Mutating a nanobody against a Synechococcales nucleotidyl transferase domain

A tryptophan on a helix is the landmark of this site, with a tyrosine, a leucine and a phenylalanine of the starting nanobody gathered against it. It belongs to the target, a polymerase nucleotidyl transferase domain-containing protein from Synechococcales. Every structure and effect on binding here is a computed guess, presumably reasonable but never measured.

Target sequence: MTSIPPPLVTREALRAFTQRLVEHLAPQKVILFGSQARGRARWDSDADILVVMPFEGSSFEQRLTMLQVGASSFPVDLLLCRPEAAAQRYDWGDPFIREALDHGEVLHG

Starting nanobody: EVQLVESGGGLVQPGGSLRLSCAASGFTLDDYIMAWFRQAPGKEREGVSGINIRRGFTYYADSVKGRFTISSDNAKNTVYLQMNSLRPEDTAVYYCARSFDDKSELFYEADYVYWGKGTLVTVSS

Predicted complex (target, then binder):
């Protein structure tokens, strides 16, 4: 008989992930958004996380570094923006940036 | 093999219009951000417009907002840039570019992996 699996994403796991990012990368902001922040997550839902920080080189390679540093045991969907880009996208009405900044749960910053 | 082929450039009078096309092959448009950049002679290349089909978002540099419209035709795997009310300062080589993925930054050249050879737009009386 199959039981309901425990959630993959917990607040304890999110805090640990965030703390590892803070210790190694010093991000300006780390914000949970999407279904986890709205309280509508399923047991297997990803964590949608916005990270705002300056960086050089491609954001793709920086996101890979963040996933390695964060060492999450759960699926993470990272959105990474430089601070000036986050402001620009907010002004442009980017729905994911606005959701995160306006309604997200701040994990750091 | 990823290829991006721009077309539609030419000579046009101020106030005129052109439509640029970027025919893409070797990938599906919705997995990436597609963008137009331009470079005037002796100047740095700058972002013009971009489209994130998966996330349903288009964006424009302030200098072209209200005059240029980016769109896509996924059946033809093609991105378009409709350029209206053209000005002499819009004269440049226009490049189509594809990002690493659909989470890349807007107008950040380091996030764009594949580039077309460009199409020249000249706005002159």
């Amino acid at each position: 008989m199959t039981s309901i699996p425990p959630p993959l994403v917990t607040r304890e796991a999110l805090r640990a992930f965030t703390q590892r990012l803070v210790e190694h990368l010093a991000p300006q902001k780390v914000i949970l958004f999407g279904s986890q922040a709205r309280g509508r997550a399923r047991w297997d839902s990803d964590a949608d996380i916005l990270v705002v920080m300056p960086f050089e080189g491609s954001s793709f390679e920086q996101r890979l570094t963040m996933l390695q540093v964060g060492a999450s045991s759960f699926p993470v969907d990272l959105l990474l923006c430089r601070p000036e880009a986050a402001a620009q996208r907010y002004d442009w009405g980017d729905p994911f940036i606005r959701e995160a900044l306006d309604h997200g749960e701040v994990l750091h910053g | 093999e990823v290829q991006l082929v721009e077309s539609g450039g030419g000579l046009v009078q101020p106030g005129g219009s052109l439509r640029l096309s970027c025919a893409a092959s070797g990938f599906t448009l919705d997995d990436y951000i597609m963008a137009w950049f331009r470079q005037a002679p002796g100047k740095e290349r700058e972002g013009v417009s971009g489209i994130n089909i998966r996330r349903g978002f288009t964006y424009y540099a302030d200098s072209v907002k209200g005059r240029f419209t980016i769109s896509s035709d996924n059946a033809k795997n093609t991105v378009y840039l409709q350029m209206n009310s053209l000005r002499p300062e819009d004269t440049a080589v226009y490049y189509c570019a594809r990002s690493f993925d659909d989470k890349s930054e807007l107008f950040y050249e380091a996030d764009y992996v594949y580039w077309g050879k460009g199409t020249l737009v000249t706005v002159s009386s």

The binder's CDR2 lies against that tryptophan, target W92, and nearby P95 and F96. Its CDR3 also reaches W92, follows the target from G57 to F60, and pairs charges with target R63, D77 and R82. All mutations are in the binder, and each candidate is made from the incumbent, the best design so far.

The first candidate is Y59W/F100L/D111Y. Binder Y59 rests on target W92, F100 on target S58 and F60, and D111 hydrogen-bonds to target S59. Computed binding goes down sharply. No reliable pose emerges, so crowding by the larger rings at 59 and 111 is only a guess.

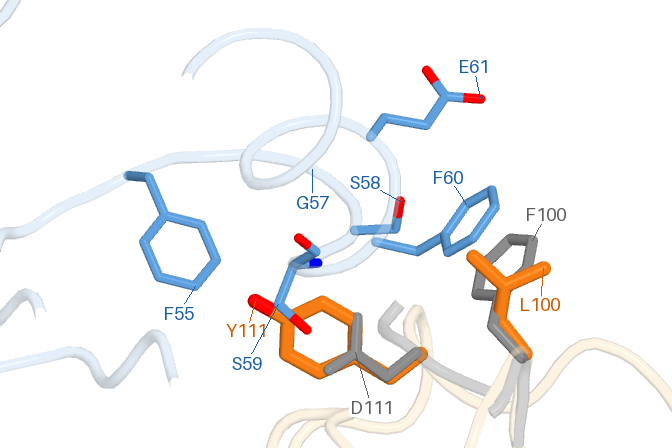
D111Y and F100L are overlaid on the incumbent's pose near target S58, S59 and F60, with old side chains gray, new ones orange and target residues blue. These views use one predicted model apiece and draw its polar contacts as dashes; only those that persist from model to model count as bonds in the text.

F100M/K103I/Y108H alters F100 along with K103, which bridges to target D77 and bonds through its backbone to target R63, and Y108, which lies against target F55, G57 and R82. The candidate ranks lower. Its placement is uncertain, though isoleucine clearly cannot supply the lysine's charge.

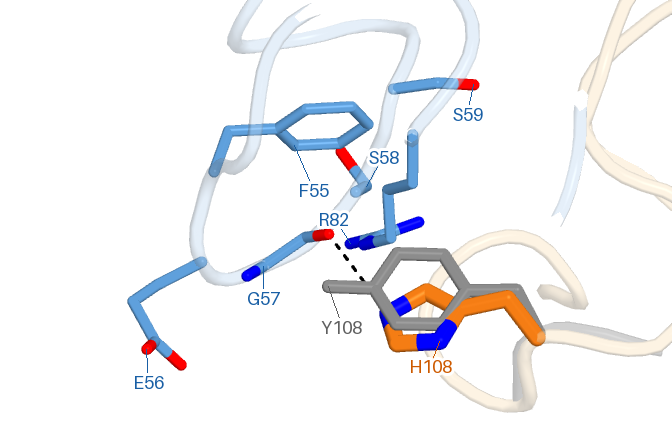
Y108H is shown with target F55, G57 and R82.

K103P changes only that lysine, the partner of target D77 and R63. The nanobody is predicted to bind far more weakly and has no dependable pose. Proline removes both the charge and the backbone NH while restricting the loop, and any of these could be the cause.

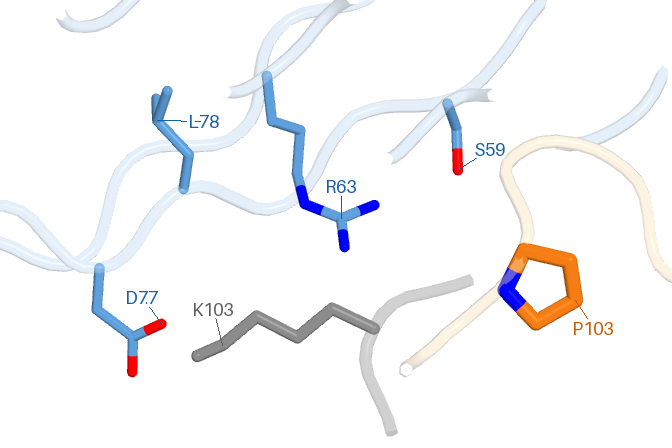
K103P is laid onto the incumbent's pose beside target R63 and D77.

In I33A/K103T/Y108D, CDR1 residue I33, which has no lasting target contact, changes alongside the lysine facing target D77 and the tyrosine on target R82. This ranks far lower, with no trustworthy pose. Giving up a salt bridge and aromatic packing together is a plausible reason.

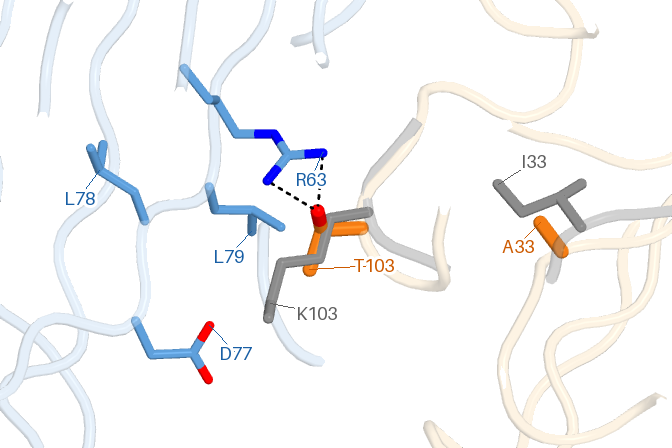
K103T and I33A appear with target R63, D77 and L79.

D101E lengthens the CDR3 acid that pairs with target R63 by one methylene. Computed binding goes down. The glutamate keeps the salt bridge and even adds packing against target F60, so the contacts do not explain the loss. Perhaps the more flexible side chain costs more to hold in place.

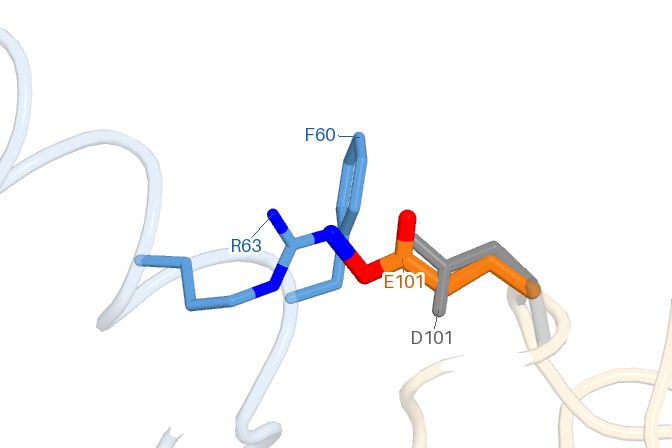
D101E is drawn beside target F60 and R63.

F57H/Y59V/E105Q replaces the CDR2 rings on target P95 and W92, plus the CDR3 glutamate that engages both the backbone and the charge of target R82. Predicted binding is much weaker. The complex is too uncertain to read, but reduced packing and a neutralized acid could both contribute.

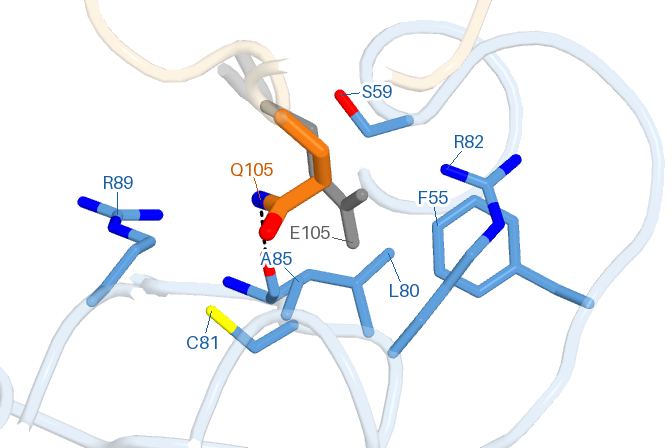
E105Q is shown among target S59, R82 and R89.

Next comes R55Y/F57W/D111H, at residues touching target F96, P95 and S59 respectively. It ranks far below the incumbent and cannot be placed with confidence. Tryptophan may be too large for its spot, or histidine a poor partner for the serine.

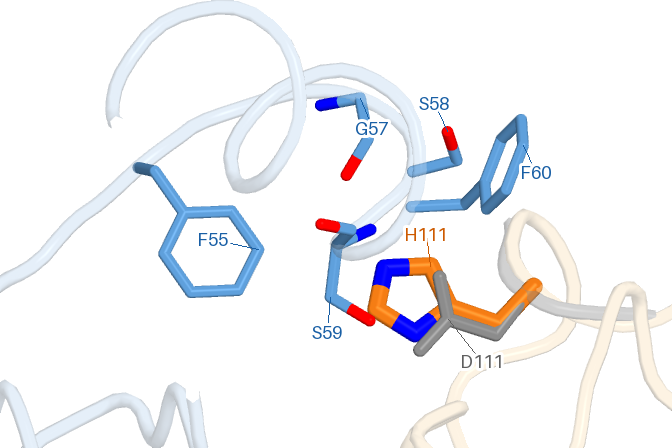
D111H is overlaid on the incumbent's pose near target S58, S59 and F60.

Y59K/E105P/L106K changes binder Y59 and L106, both against target W92, and the acid paired with target R82. Computed binding falls steeply, leaving no clear pose. Lysines probably suit this patch poorly, with target R89 close by, and proline cannot replace the salt bridge.

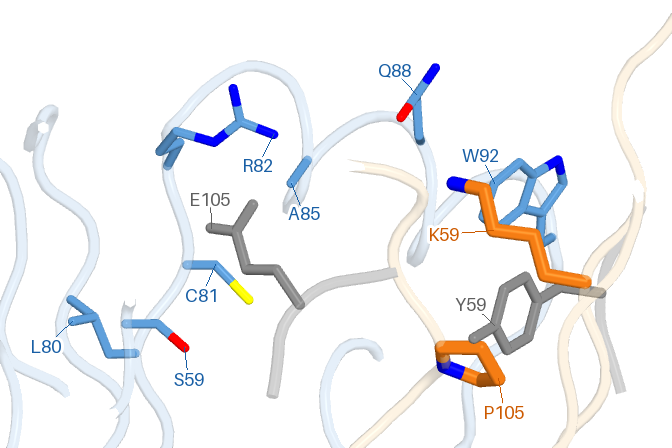
E105P and Y59K are laid onto the incumbent's pose with target R82 and W92.

R55N/D101S/Y108A shortens the side chains that meet target F96, R63 and the F55/G57/R82 patch. The candidate is predicted to bind much more weakly. No pose is convincing, and I suspect too much of the interface is pared away at once.

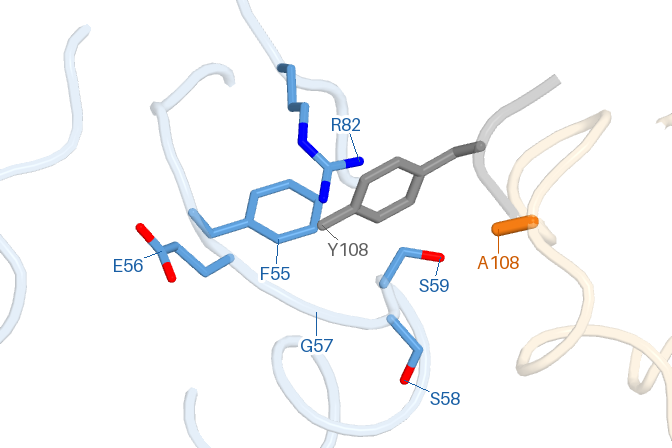
Y108A appears with target F55, G57 and R82.

F100I/Y108D/A110S stays within CDR3, where F100 covers target S58 and F60, Y108 spans target F55, G57 and R82, and A110 touches target G57. It ranks lower. I100 retains only target F60, D108 forms a salt bridge with target R82, and S110 meets target S58. The new charge pair apparently does not repay the lost packing.

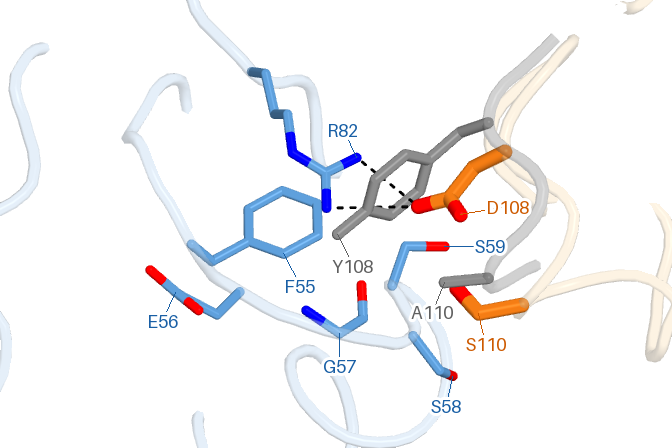
Y108D and A110S are shown with target G57, S58 and R82.

With F57R/Y108H/D111N, the contacts at stake are target P95, the patch around target G57, and the hydrogen bonds to target S59. Computed binding goes far down, and the geometry is unresolved. Y108H cost less in different company earlier, which hints that F57R or D111N adds to the damage.

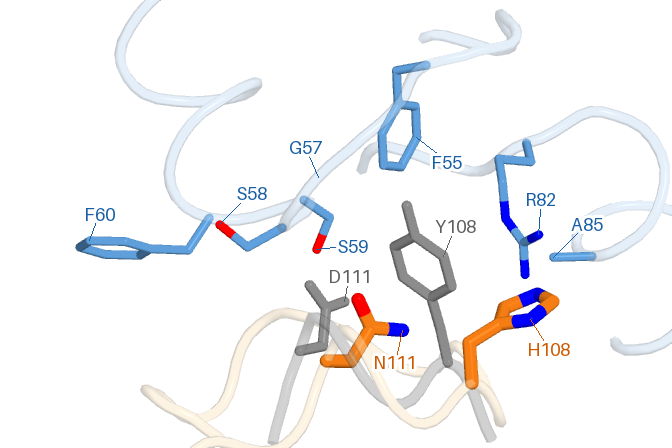
Y108H and D111N are overlaid on the incumbent's pose near target G57, S59 and R82.

M34I/R55Y/V113P puts a mutation in each CDR. R55 leans on target F96, while M34 and V113 have no persistent target contact. The candidate ranks higher and becomes the incumbent. Y55 stays on F96, I34 and P113 still make no steady contact, and binder Y59 gains packing against target D94. A ring may suit F96 better than a charge does, or the other mutations may help shape the loops; their effects cannot be separated.

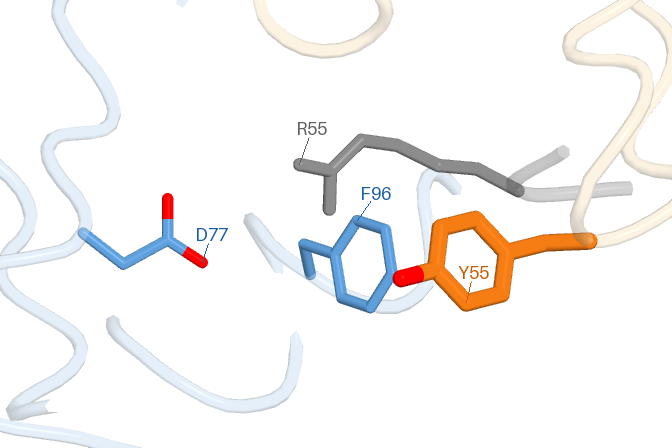
R55Y is drawn with target D77 and F96.

On this background, Y55M/D101Q/E105L replaces the tyrosine on target F96 and the acids paired with target R63 and R82. It is predicted to bind far more weakly. Without a reliable pose, my best inference is that the arginines miss their counter-charges.

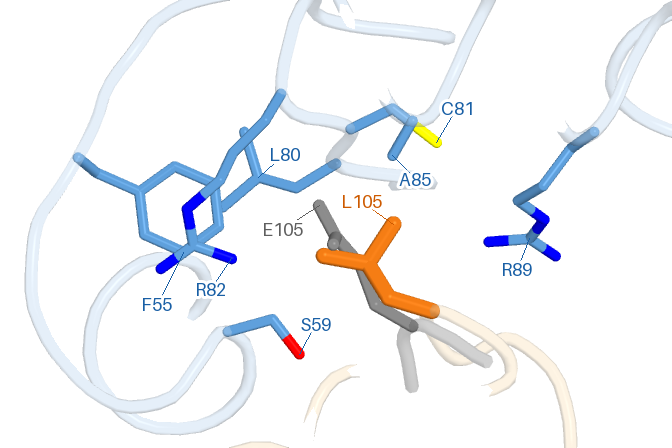
E105L is shown near target S59, R82 and R89.

L106I moves the branch point of a CDR3 side chain resting on target W92. Computed binding goes up, and the mutation is carried forward. I106 keeps W92 and also packs against target R89. Since size and hydrophobicity hardly change, the gain probably comes from a better fit to this helical surface.

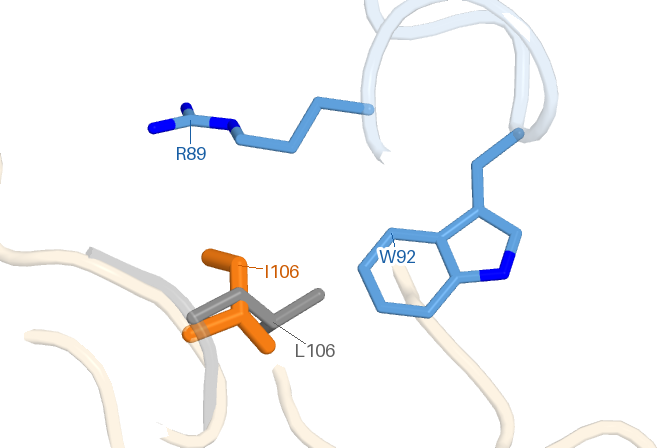
L106I appears beside target R89 and W92.

S104T adds a methyl group to a CDR3 serine that only grazes target S59, R63 and R89. This candidate ranks lower. Threonine makes the same marginal contacts, so they offer no explanation, though its branching might disturb the loop's conformation.

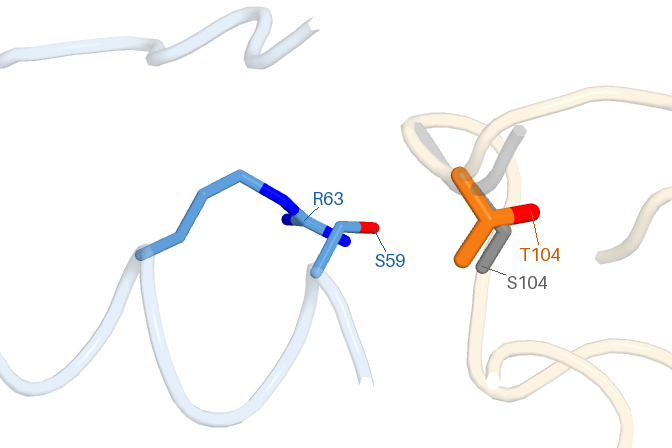
S104T is drawn with target S59 and R63.

S104D/E105V/D111N changes that peripheral serine together with the acids facing target R82 and S59. Predicted binding weakens greatly, and no pose is secure. An acid at 104 seemingly cannot make up for those removed from 105 and 111.

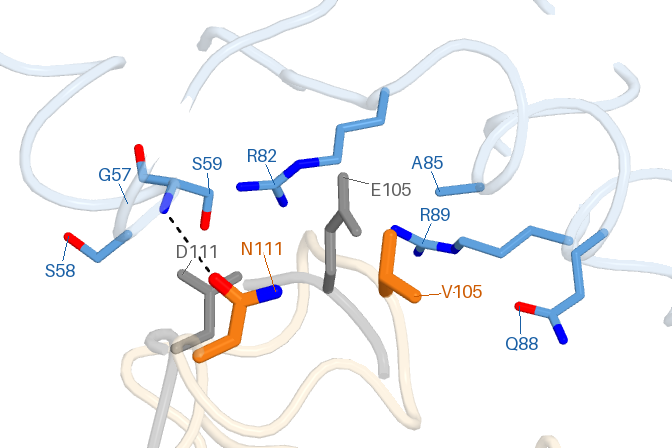
E105V and D111N are shown with target S59 and R82.

Y55I/A110S/D111G alters the ring on target F96, the alanine against target G57 and the aspartate bonded to target S59. The candidate is predicted to bind more tightly and takes over as incumbent. I55 touches target P95 as well as F96, S110 hydrogen-bonds to the backbone of target G57, and G111 has no steady contact. Binder E105 now hydrogen-bonds to target S59, keeping its salt bridge to target R82 but losing its packing and backbone bond there. Binder K103 gains target L79, while Y108 leaves target F55. Glycine may let CDR3 settle differently, although no single mutation can take the credit.

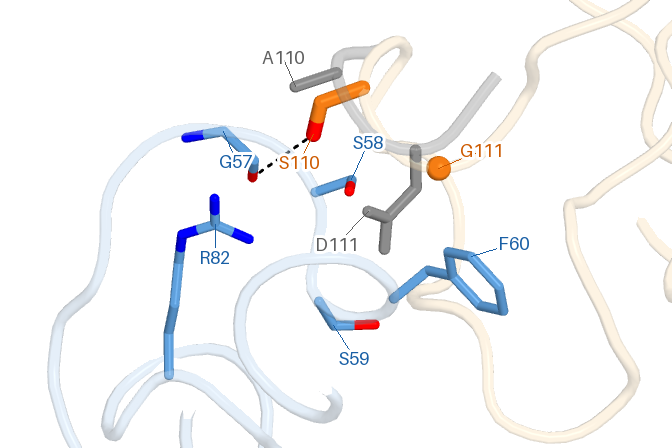
A110S and D111G appear with target G57, S59 and R82.

F57I/Y59I/S104G changes the lightly touching S104 and two CDR2 rings. By now F57 covers target G93, D94 and P95, and Y59 lies on target W92 and D94, hydrogen-bonding to the latter. The candidate ranks far lower, with no credible pose. Isoleucine offers neither a flat face nor a hydroxyl, which may matter here, and glycine could also loosen CDR3.

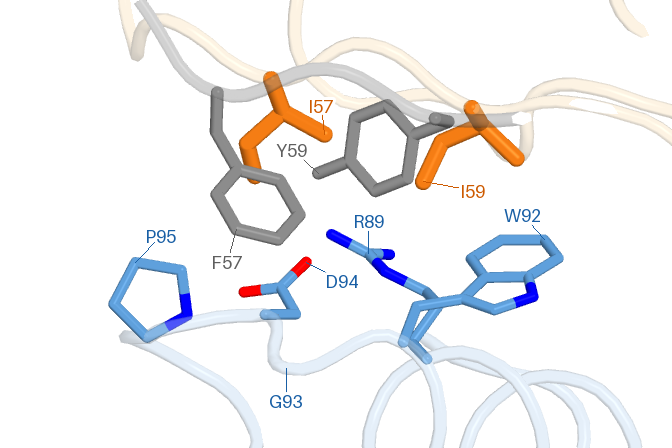
F57I and Y59I are shown with target W92, G93, D94 and P95.

N52D/Y59E/Y108T mutates a CDR2 asparagine that brushes target F96, the tyrosine on target W92 and D94, and the tyrosine now against target R82 and A85. Computed binding drops a long way. The placement is doubtful, but repulsion between the new acids and target D94 could compound the loss of both rings.

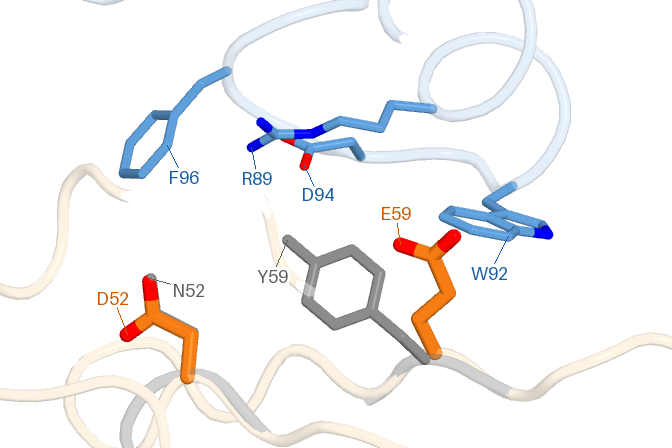
Y59E and N52D are laid onto the incumbent's pose near target W92, D94 and F96.

The best design is therefore the incumbent carrying M34I/R55I/L106I/A110S/D111G/V113P, which ranks far higher than the starting nanobody and has a confidently modelled interface.

Final sequence: EVQLVESGGGLVQPGGSLRLSCAASGFTLDDYIIAWFRQAPGKEREGVSGINIRIGFTYYADSVKGRFTISSDNAKNTVYLQMNSLRPEDTAVYYCARSFDDKSEIFYESGYPYWGKGTLVTVSS

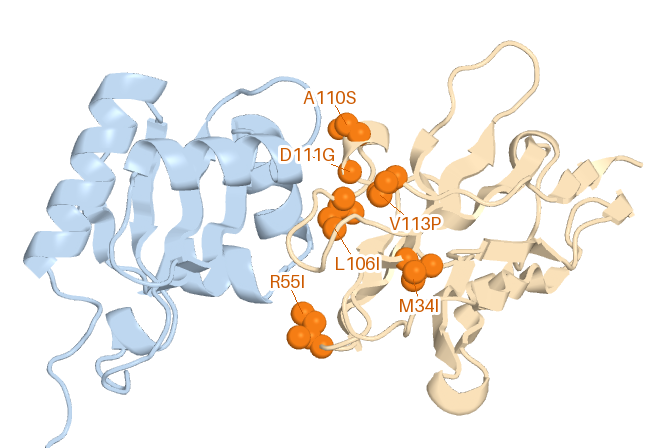
The whole final complex shows the target in pale blue and the binder in pale orange, with side chains that differ from the start as orange spheres.

Against the target's stretch from R89 to F96, the predictions favor a hydrophobic, largely aromatic binder surface: I55, F57, Y59, I106 and F107, with Y59 also hydrogen-bonding to target D94. Isoleucine at 106 is the only gain isolated by a single mutation, and F107 is untested. Candidates that replace F57 or Y59 all rank far lower, though each carries other mutations too.

In CDR3 they favor complementary charges: aspartate rather than glutamate at 101 for target R63, lysine at 103 for target D77, and glutamate at 105 for target R82 and S59. Around these, they favor rings at 100 and 108 for target F60 and R82, and small residues at 104, 110 and 111, with S110 bonding to the target backbone. The acid at 111 appears dispensable when E105 serves target S59. The modelled results argue against proline at 103, threonine at 104, removing the charges at 101, 103 or 105, and exchanging the residues around target W92 for charged ones.